Design review of a minibinder against RNA 2',3'-cyclic phosphodiesterase

The target is RNA 2',3'-cyclic phosphodiesterase from an Ignavibacteriota bacterium.

Target sequence: MTNRLFIGLDLPESTIEYITNLRNEIYGSSNNIKWEGEDKLHITIKFLGDVGENLLELIKDRLENIELFQIEAELNGFNFFVKNNNPNILYIGLKENSDIKKLHSEIEDECELLGFTKEKRKFKPHLTLLRIRGKEDLNQLNKFNNLKIEHNFKISSFSLIKSELKPTGSEYTIIKSFKLI

Starting binder, the first reference: QRRVSAEEKLREYRGINDPDELRRALIQLVAEGVRLTADELLAFLRARASDPGDEFADGDFDDIIEAYNAALAQ

Backbone model:
């Protein structure tokens, strides 16, 4: 038995609610949009891939070794990832934060001890709000550009999450959460 | 009526490393009258997700599943 796993940065419910309310306010009431479901909103720290049950337990033990303080963080703003010169994903990011970088680095180090290759790309924490399908109202999507956002929040934990493909798409289950001090 | 097995097509599609290209190929199967069951599609996608050489994200699989289901509904 294997599980498809990733490690996610946990956001407070109030921050998730702030993001979704603001997203709805900016885009408006148009029915030509399919937002990522609230149960799917996440920030990935590291993808682990398919993991057997024995290795899963070792991962839990390694991640328990991380002893970092809770993190004071700030939303950066909305932006778009581009694919083939077209907006592909609407996301919201986090401002540069040395404590988030430290947490990411320690997670990478602990996972490397178990044989997981370190990610070579620059860590860019982001929360995907919409995968753009071409039917959206472009005038409303353009409203997300260049908005100033001021929202501070506390990161109190990170989680080991299972991803499972269902007939309706991927479904996430928290395997274990790891509290920060 | 010549019938191309879903299995032959899926074996061919394992060579597609671009999620958008794979999505379009699977939709084209529907247009050609070759229908995968939900179980066949999921088994194929789960195998892709397990392949250490493939870098498909969960969002890519979500887009493929949604597009395929929409094509079936036509």
């Amino acid at each position: 038995m294997t599980n498809r796993l990733f490690i996610g940065l946990d956001l407070p419910e109030s921050t998730i609610e702030y993001i979704t309310n603001l997203r709805n306010e900016i885009y408006g009431s148009s029915n030509n949009i399919k937002w990522e479901g609230e149960d799917k909103l996440h920030i990935t720290i590291k993808f682990l891939g398919d993991v057997g049950e024995n290795l899963l337990e070792l991962i839990k033990d390694r991640l328990e070794n991380i002893e970092l303080f809770q993190i004071e963080a700030e939303l950066n703003g909305f932006n778009f990832f581009v694919k083939n010169n077209n907006p592909n994903i609407l996301y919201i990011g986090l401002k540069e934060n040395s404590d988030i970088k430290k947490l990411h680095s320690e997670i990478e180090d602990e996972c490397e001890l178990l044989g997981f290759t370190k990610e070579k790309r620059k860590f860019k924490p982001h929360l995907t709000l919409l995968r753009i399908r071409g039917k959206e109202d472009l005038n409303q999507l353009n409203k997300f550009n260049n908005l100033k956002i001021e929202h501070n929040f506390k990161i109190s934990s990170f989680s080991l999450i299972k991803s499972e493909l269902k007939p309706t798409g991927s479904e996430y289950t928290i395997i274990k959460s790891f509290k920060l001090i | 009526q010549r019938r191309v097995s879903a299995e032959e097509k899926l074996r061919e599609y394992r060579g597609i490393n671009d999620p958008d290209e794979l999505r379009r190929a699977l939709i084209q199967l529907v247009a050609e009258g070759v229908r995968l069951t939900a179980d066949e599609l999921l088994a194929f996608l789960r195998a892709r997700a397990s392949d250490p050489g493939d870098e498909f994200a969960d969002g890519d699989f979500d887009d493929i599943i949604e597009a395929y289901n929409a094509a079936l509904a036509q």

Every structure and binding outcome described here is a computational prediction, not a measurement.

Round 1. Once I27V+A38M+D54G is introduced, the predicted interaction with the target strengthens. In binder helix 3, A38 has no stable partner, whereas the longer M38 rests against target P167. Positions 27, in helix 2, and 54, in a loop, make no lasting contact before or after. The added nonpolar contact may explain the gain, although no replacement is tested alone. This design becomes the reference.

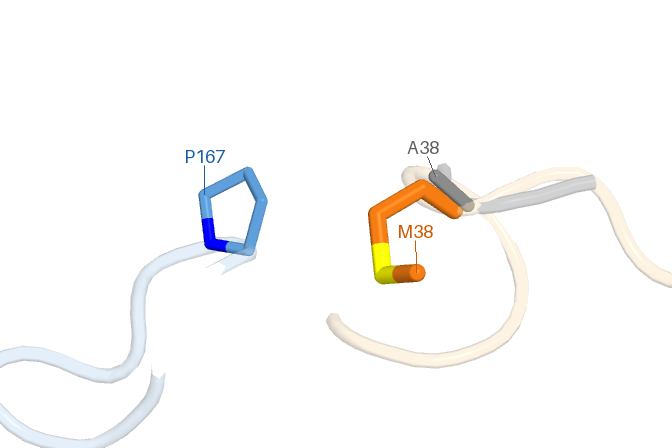
A38M beside target P167, with the old side chain gray, the new one orange and target residues blue. Each close-up shows one of several predicted models, with close polar atoms joined by dashes; the discussion ignores those that don't recur across predictions.

Round 2. There is reason to expect that L45I+F56W+E66D makes binding weaker. In helix 3, I45 meets target L165 more fully than leucine does, while loop position 56 only grazes target R4 with either ring. In helix 4, the shorter D66 keeps the salt bridges to target K34 and R133. The contacts do not explain the decline, and the reference stands.

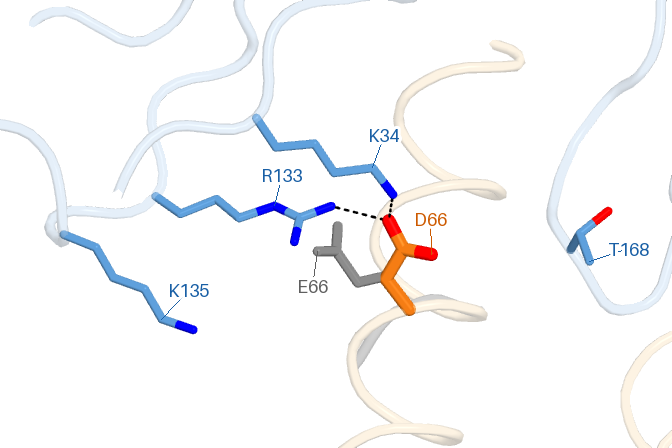
E66D with target K34, R133, K135 and T168.

Round 3. The mutant D58Q+I65Q is predicted to be strongly affinity-reducing. Binder D58, in helix 4, forms a salt bridge with target R4, hydrogen-bonds to S163 and Y172, and lies against S170. Neutral Q58 trades this network for contact with target F6 and F47. Binder Q65 gains hydrogen bonds to the target backbone at K166 and P167, while binder N69 loses its bond to P167. Losing the aspartate's network is the likelier cost.

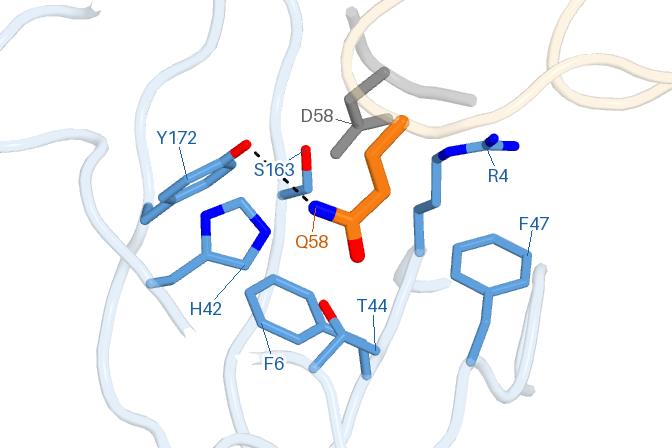
D58Q among target residues including R4, F6, F47, S163 and Y172.

Round 4. With A57S+G59N in place, modelled binding is stronger than for the reference. Loop residue S57 now brushes target R4. In helix 4, N59 lies against target R131, replacing glycine's backbone hydrogen bond. Binder E66 gains a salt bridge to R131 and binder I65 reaches target G169, though binder A49 loses its packing with R4 and binder D63 its bridge to target R133. A better fit around R131 may be responsible. Both replacements are carried forward.

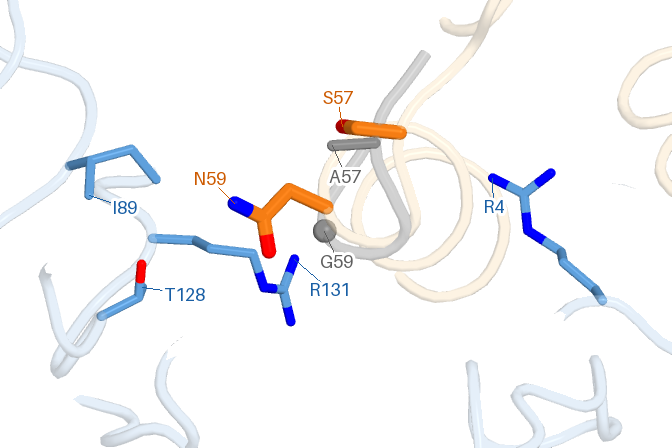
G59N and A57S with target R4, I89, T128 and R131.

Round 5. Predicted binding with L42D+F61W+D63Y worsens sharply. In the reference, binder L42 in helix 3 covers target L165, K166 and P167. From helix 4, F61 also meets L165, and D63 pairs with target R131. The variant cannot be placed reliably, so its contacts are unknown. A charge in a nonpolar patch, a bulkier ring and the removal of an acid could each contribute.

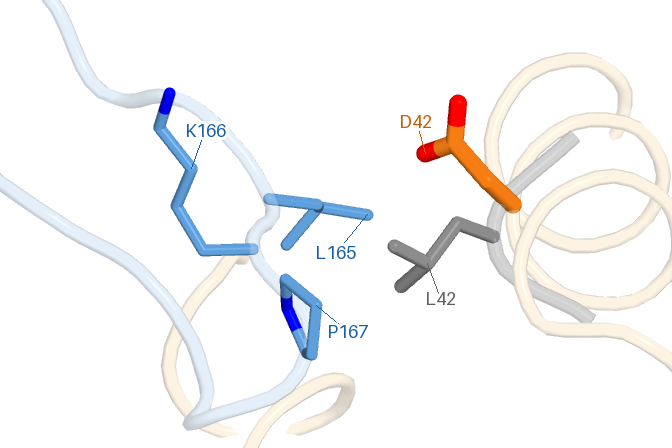
L42D laid onto the earlier design's pose, with target L165, K166 and P167.

Round 6. Once L42V+N59D is introduced, the computed interaction weakens greatly. Binder V42 keeps leucine's partners, and D59 gains a salt bridge and a backbone hydrogen bond to target R131. However, binder E66 loses its own bridge to R131, and N69 its bond to target P167. The new acid may compete for the arginine, or valine may fill the patch less well, but the contacts do not settle this.

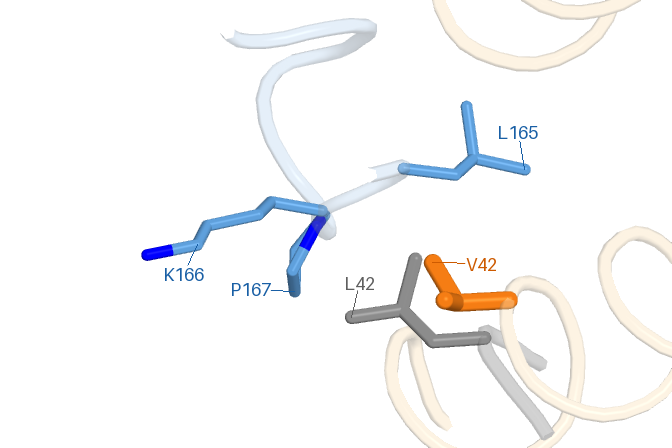
L42V with target L165, K166 and P167.

Round 7. L45I+S50D+N59G is expected to make binding much weaker. Binder S50, in helix 3, hydrogen-bonds to target D50, and an aspartate in its place sets negative charge against negative charge. Repulsion is a plausible cause. Restoring G59 may add to the cost, since the bridge from binder E66 to target R131 also disappears. Binder I45 again settles against target L165.

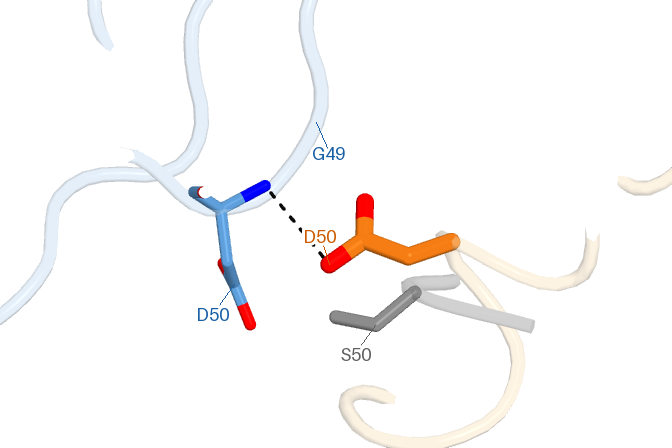
S50D with target G49 and D50, the old binder laid onto the new pose.

Round 8. For F61M+E66P, the predicted classification is strongly affinity-reducing. Binder M61 still meets target L165, but P66 gives up the glutamate's salt bridges to target K34, R131 and R133. Proline also lacks the backbone amide hydrogen that a helix uses, so it may distort helix 4. The binder shifts on the target, parting its D20 from target K83 and its R46 from L165.

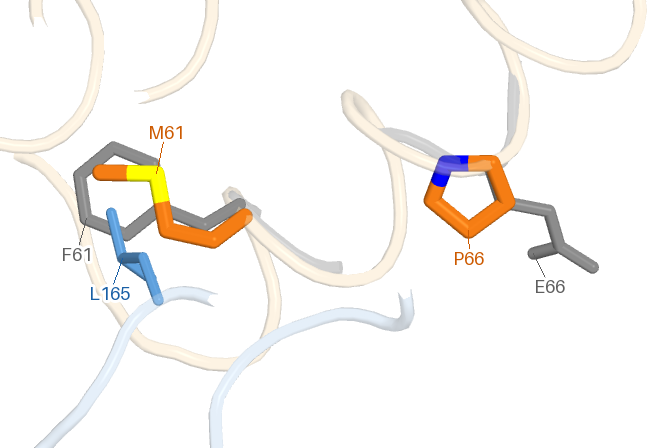
E66P and F61M with target L165, the old binder laid onto the new pose.

Round 9. With L42A+R46Y in place, predicted binding is far weaker than for the reference. Both original helix 3 residues rest on target L165, and R46 also hydrogen-bonds to its backbone. No dependable arrangement emerges for the variant. Alanine is probably too small to cover the patch, and tyrosine may not reproduce the arginine's hydrogen bond.

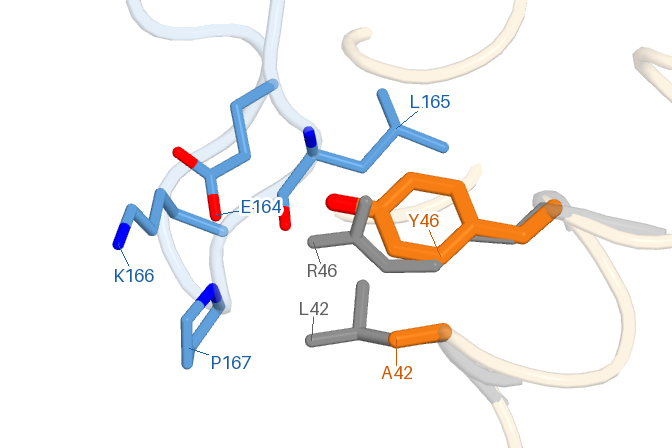
R46Y and L42A laid onto the earlier design's pose, with target E164, L165, K166 and P167.

Round 10. Modelled binding with E55P+D58E worsens greatly. Binder E58 retains target R4 and S163 but loses Y172 and S170, and binder E66 lets go of target R131. This suggests that length matters at position 58 as well as charge. Position 55 has no stable partner either way, though proline could strain its loop.

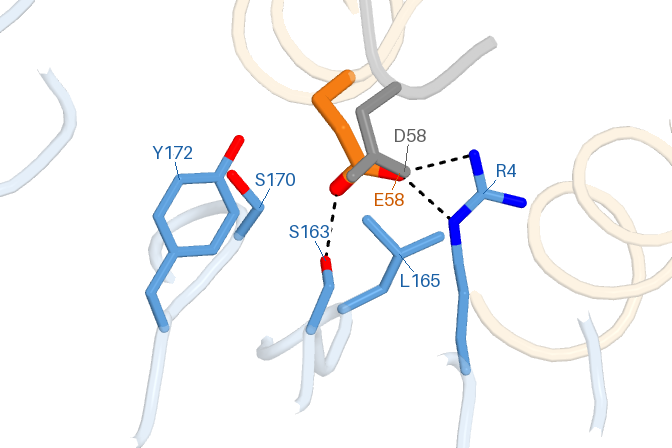
D58E with target R4, S163, L165, S170 and Y172.

Round 11. Once R23L+E32G+N59G is introduced, the predicted interaction weakens. Positions 23 and 32 make no lasting target contact, although glycine could loosen helix 2, where they sit. Binder G59 only skims target R131, and binder E66 loses its bridges to target R131 and R133, while binder D63 gains one to R133. This fits a supporting role for N59 without proving it.

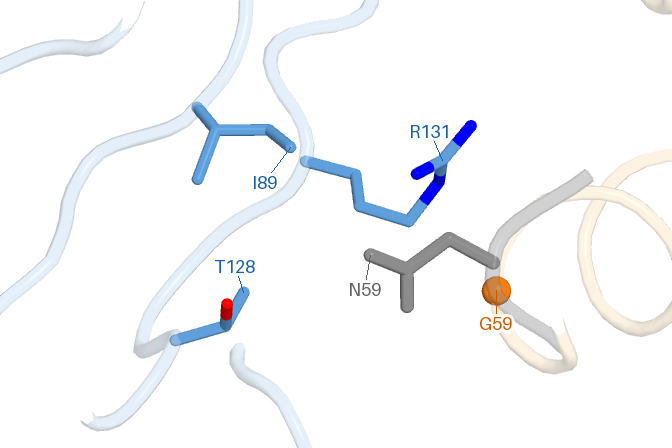
N59G with target I89, T128 and R131.

Round 12. There is reason to expect that R48K+P52K makes binding stronger. Neither position 48 in helix 3 nor 52 in the following loop holds a target contact before or after, and binder D63 loses its packing against target R131 while keeping the salt bridge. The contacts leave the gain unexplained. Both lysines enter the reference.

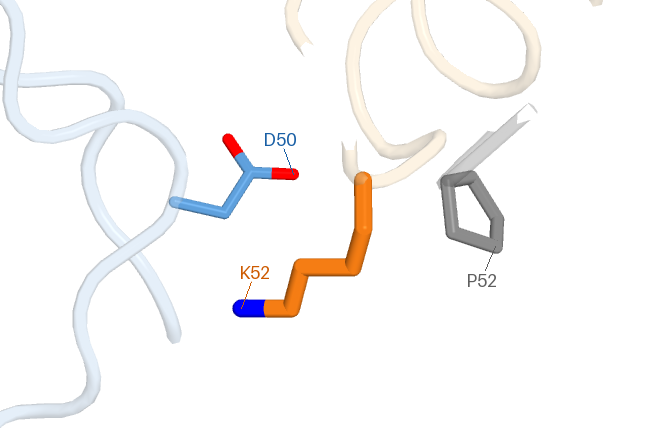
P52K with target D50.

Round 13. The mutant D20W+M38I+D58Q is computed to be strongly affinity-reducing. In helix 2, W20 forfeits the salt bridge to target K83, while binder I38 keeps its contact with target P167. Binder Q58 again loses the aspartate's polar network, making only glancing contacts, and the binder moves on the target. Removing either acid could account for the decline.

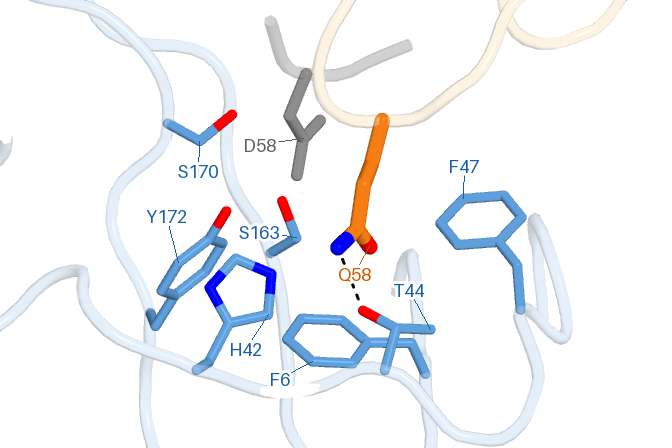
D58Q among target residues including F6, H42, F47 and S170.

Round 14. With D58F+D63Q in place, expected binding falls far below that of the reference. The replacements strip helix 4 of the charges that pair with target R4 and R131, and put a large ring into a polar site. These are plausible causes, but the variant's placement is too uncertain to show new contacts.

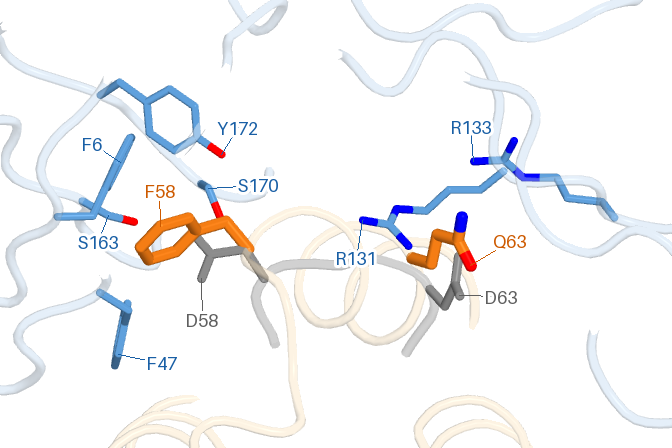
D58F and D63Q among target residues including R131, R133, S163 and Y172.

Round 15. Predicted binding with A49Y+D58N worsens sharply. Binder N58 is about the size of aspartate and hydrogen-bonds to target R4 and S163, but lacks the salt bridge and the contacts with Y172 and S170. In helix 3, Y49 presses against target R4 and L165, where alanine scarcely reaches R4. The missing charge probably matters, though crowding by tyrosine cannot be excluded.

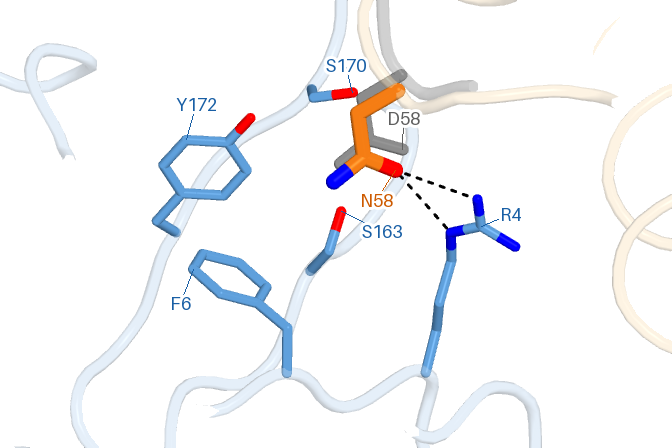
D58N with target R4, F6, S163, S170 and Y172.

The best design is the reference from round 12, carrying I27V+A38M+R48K+P52K+D54G+A57S+G59N. It is predicted to bind far better than the start, with a confidently modelled interface.

Final sequence: QRRVSAEEKLREYRGINDPDELRRALVQLVAEGVRLTMDELLAFLRAKASDKGGEFSDNDFDDIIEAYNAALAQ

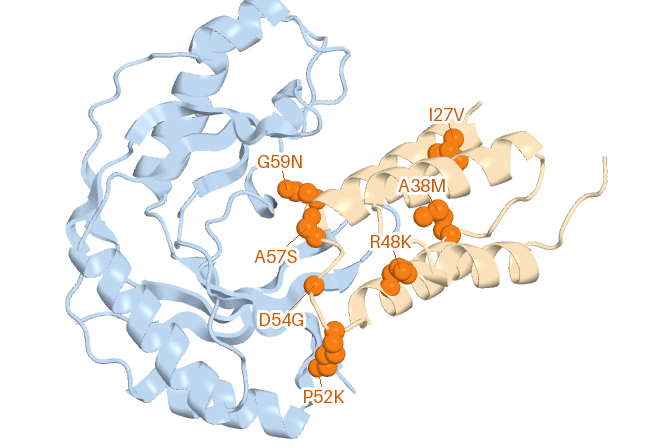
The final complex, with the target pale blue, the binder pale orange and side chains that differ from the start as orange spheres.

The predictions favor an acidic helix 4 facing the target's basic residues. The best-supported choice is aspartate at binder position 58, engaging target R4, S163, S170 and Y172. Every variant with glutamine, glutamate, asparagine or phenylalanine there fares far worse, although each carries other replacements. Binder D62 pairs with target K40, D63 with target R131, and E66 with target K34, R131 and R133. Among these acids, neutral asparagine is the preferred residue at 59, together with S57. Binder N69 bonds to the backbone of target P167, and binder D20 adds a salt bridge to target K83 from helix 2.

The predictions also favor substantial nonpolar side chains over target L165 to P167, supplied by binder M38, L42 and F61, with R46 bonding to the target backbone and a neutral hydrogen-bonding serine at 50 facing target D50. They argue against a smaller or charged residue at binder position 42, an acid at 50 or 59, loss of the acid at 63, and proline at 66. Each of these cautions is inferred from combined replacements.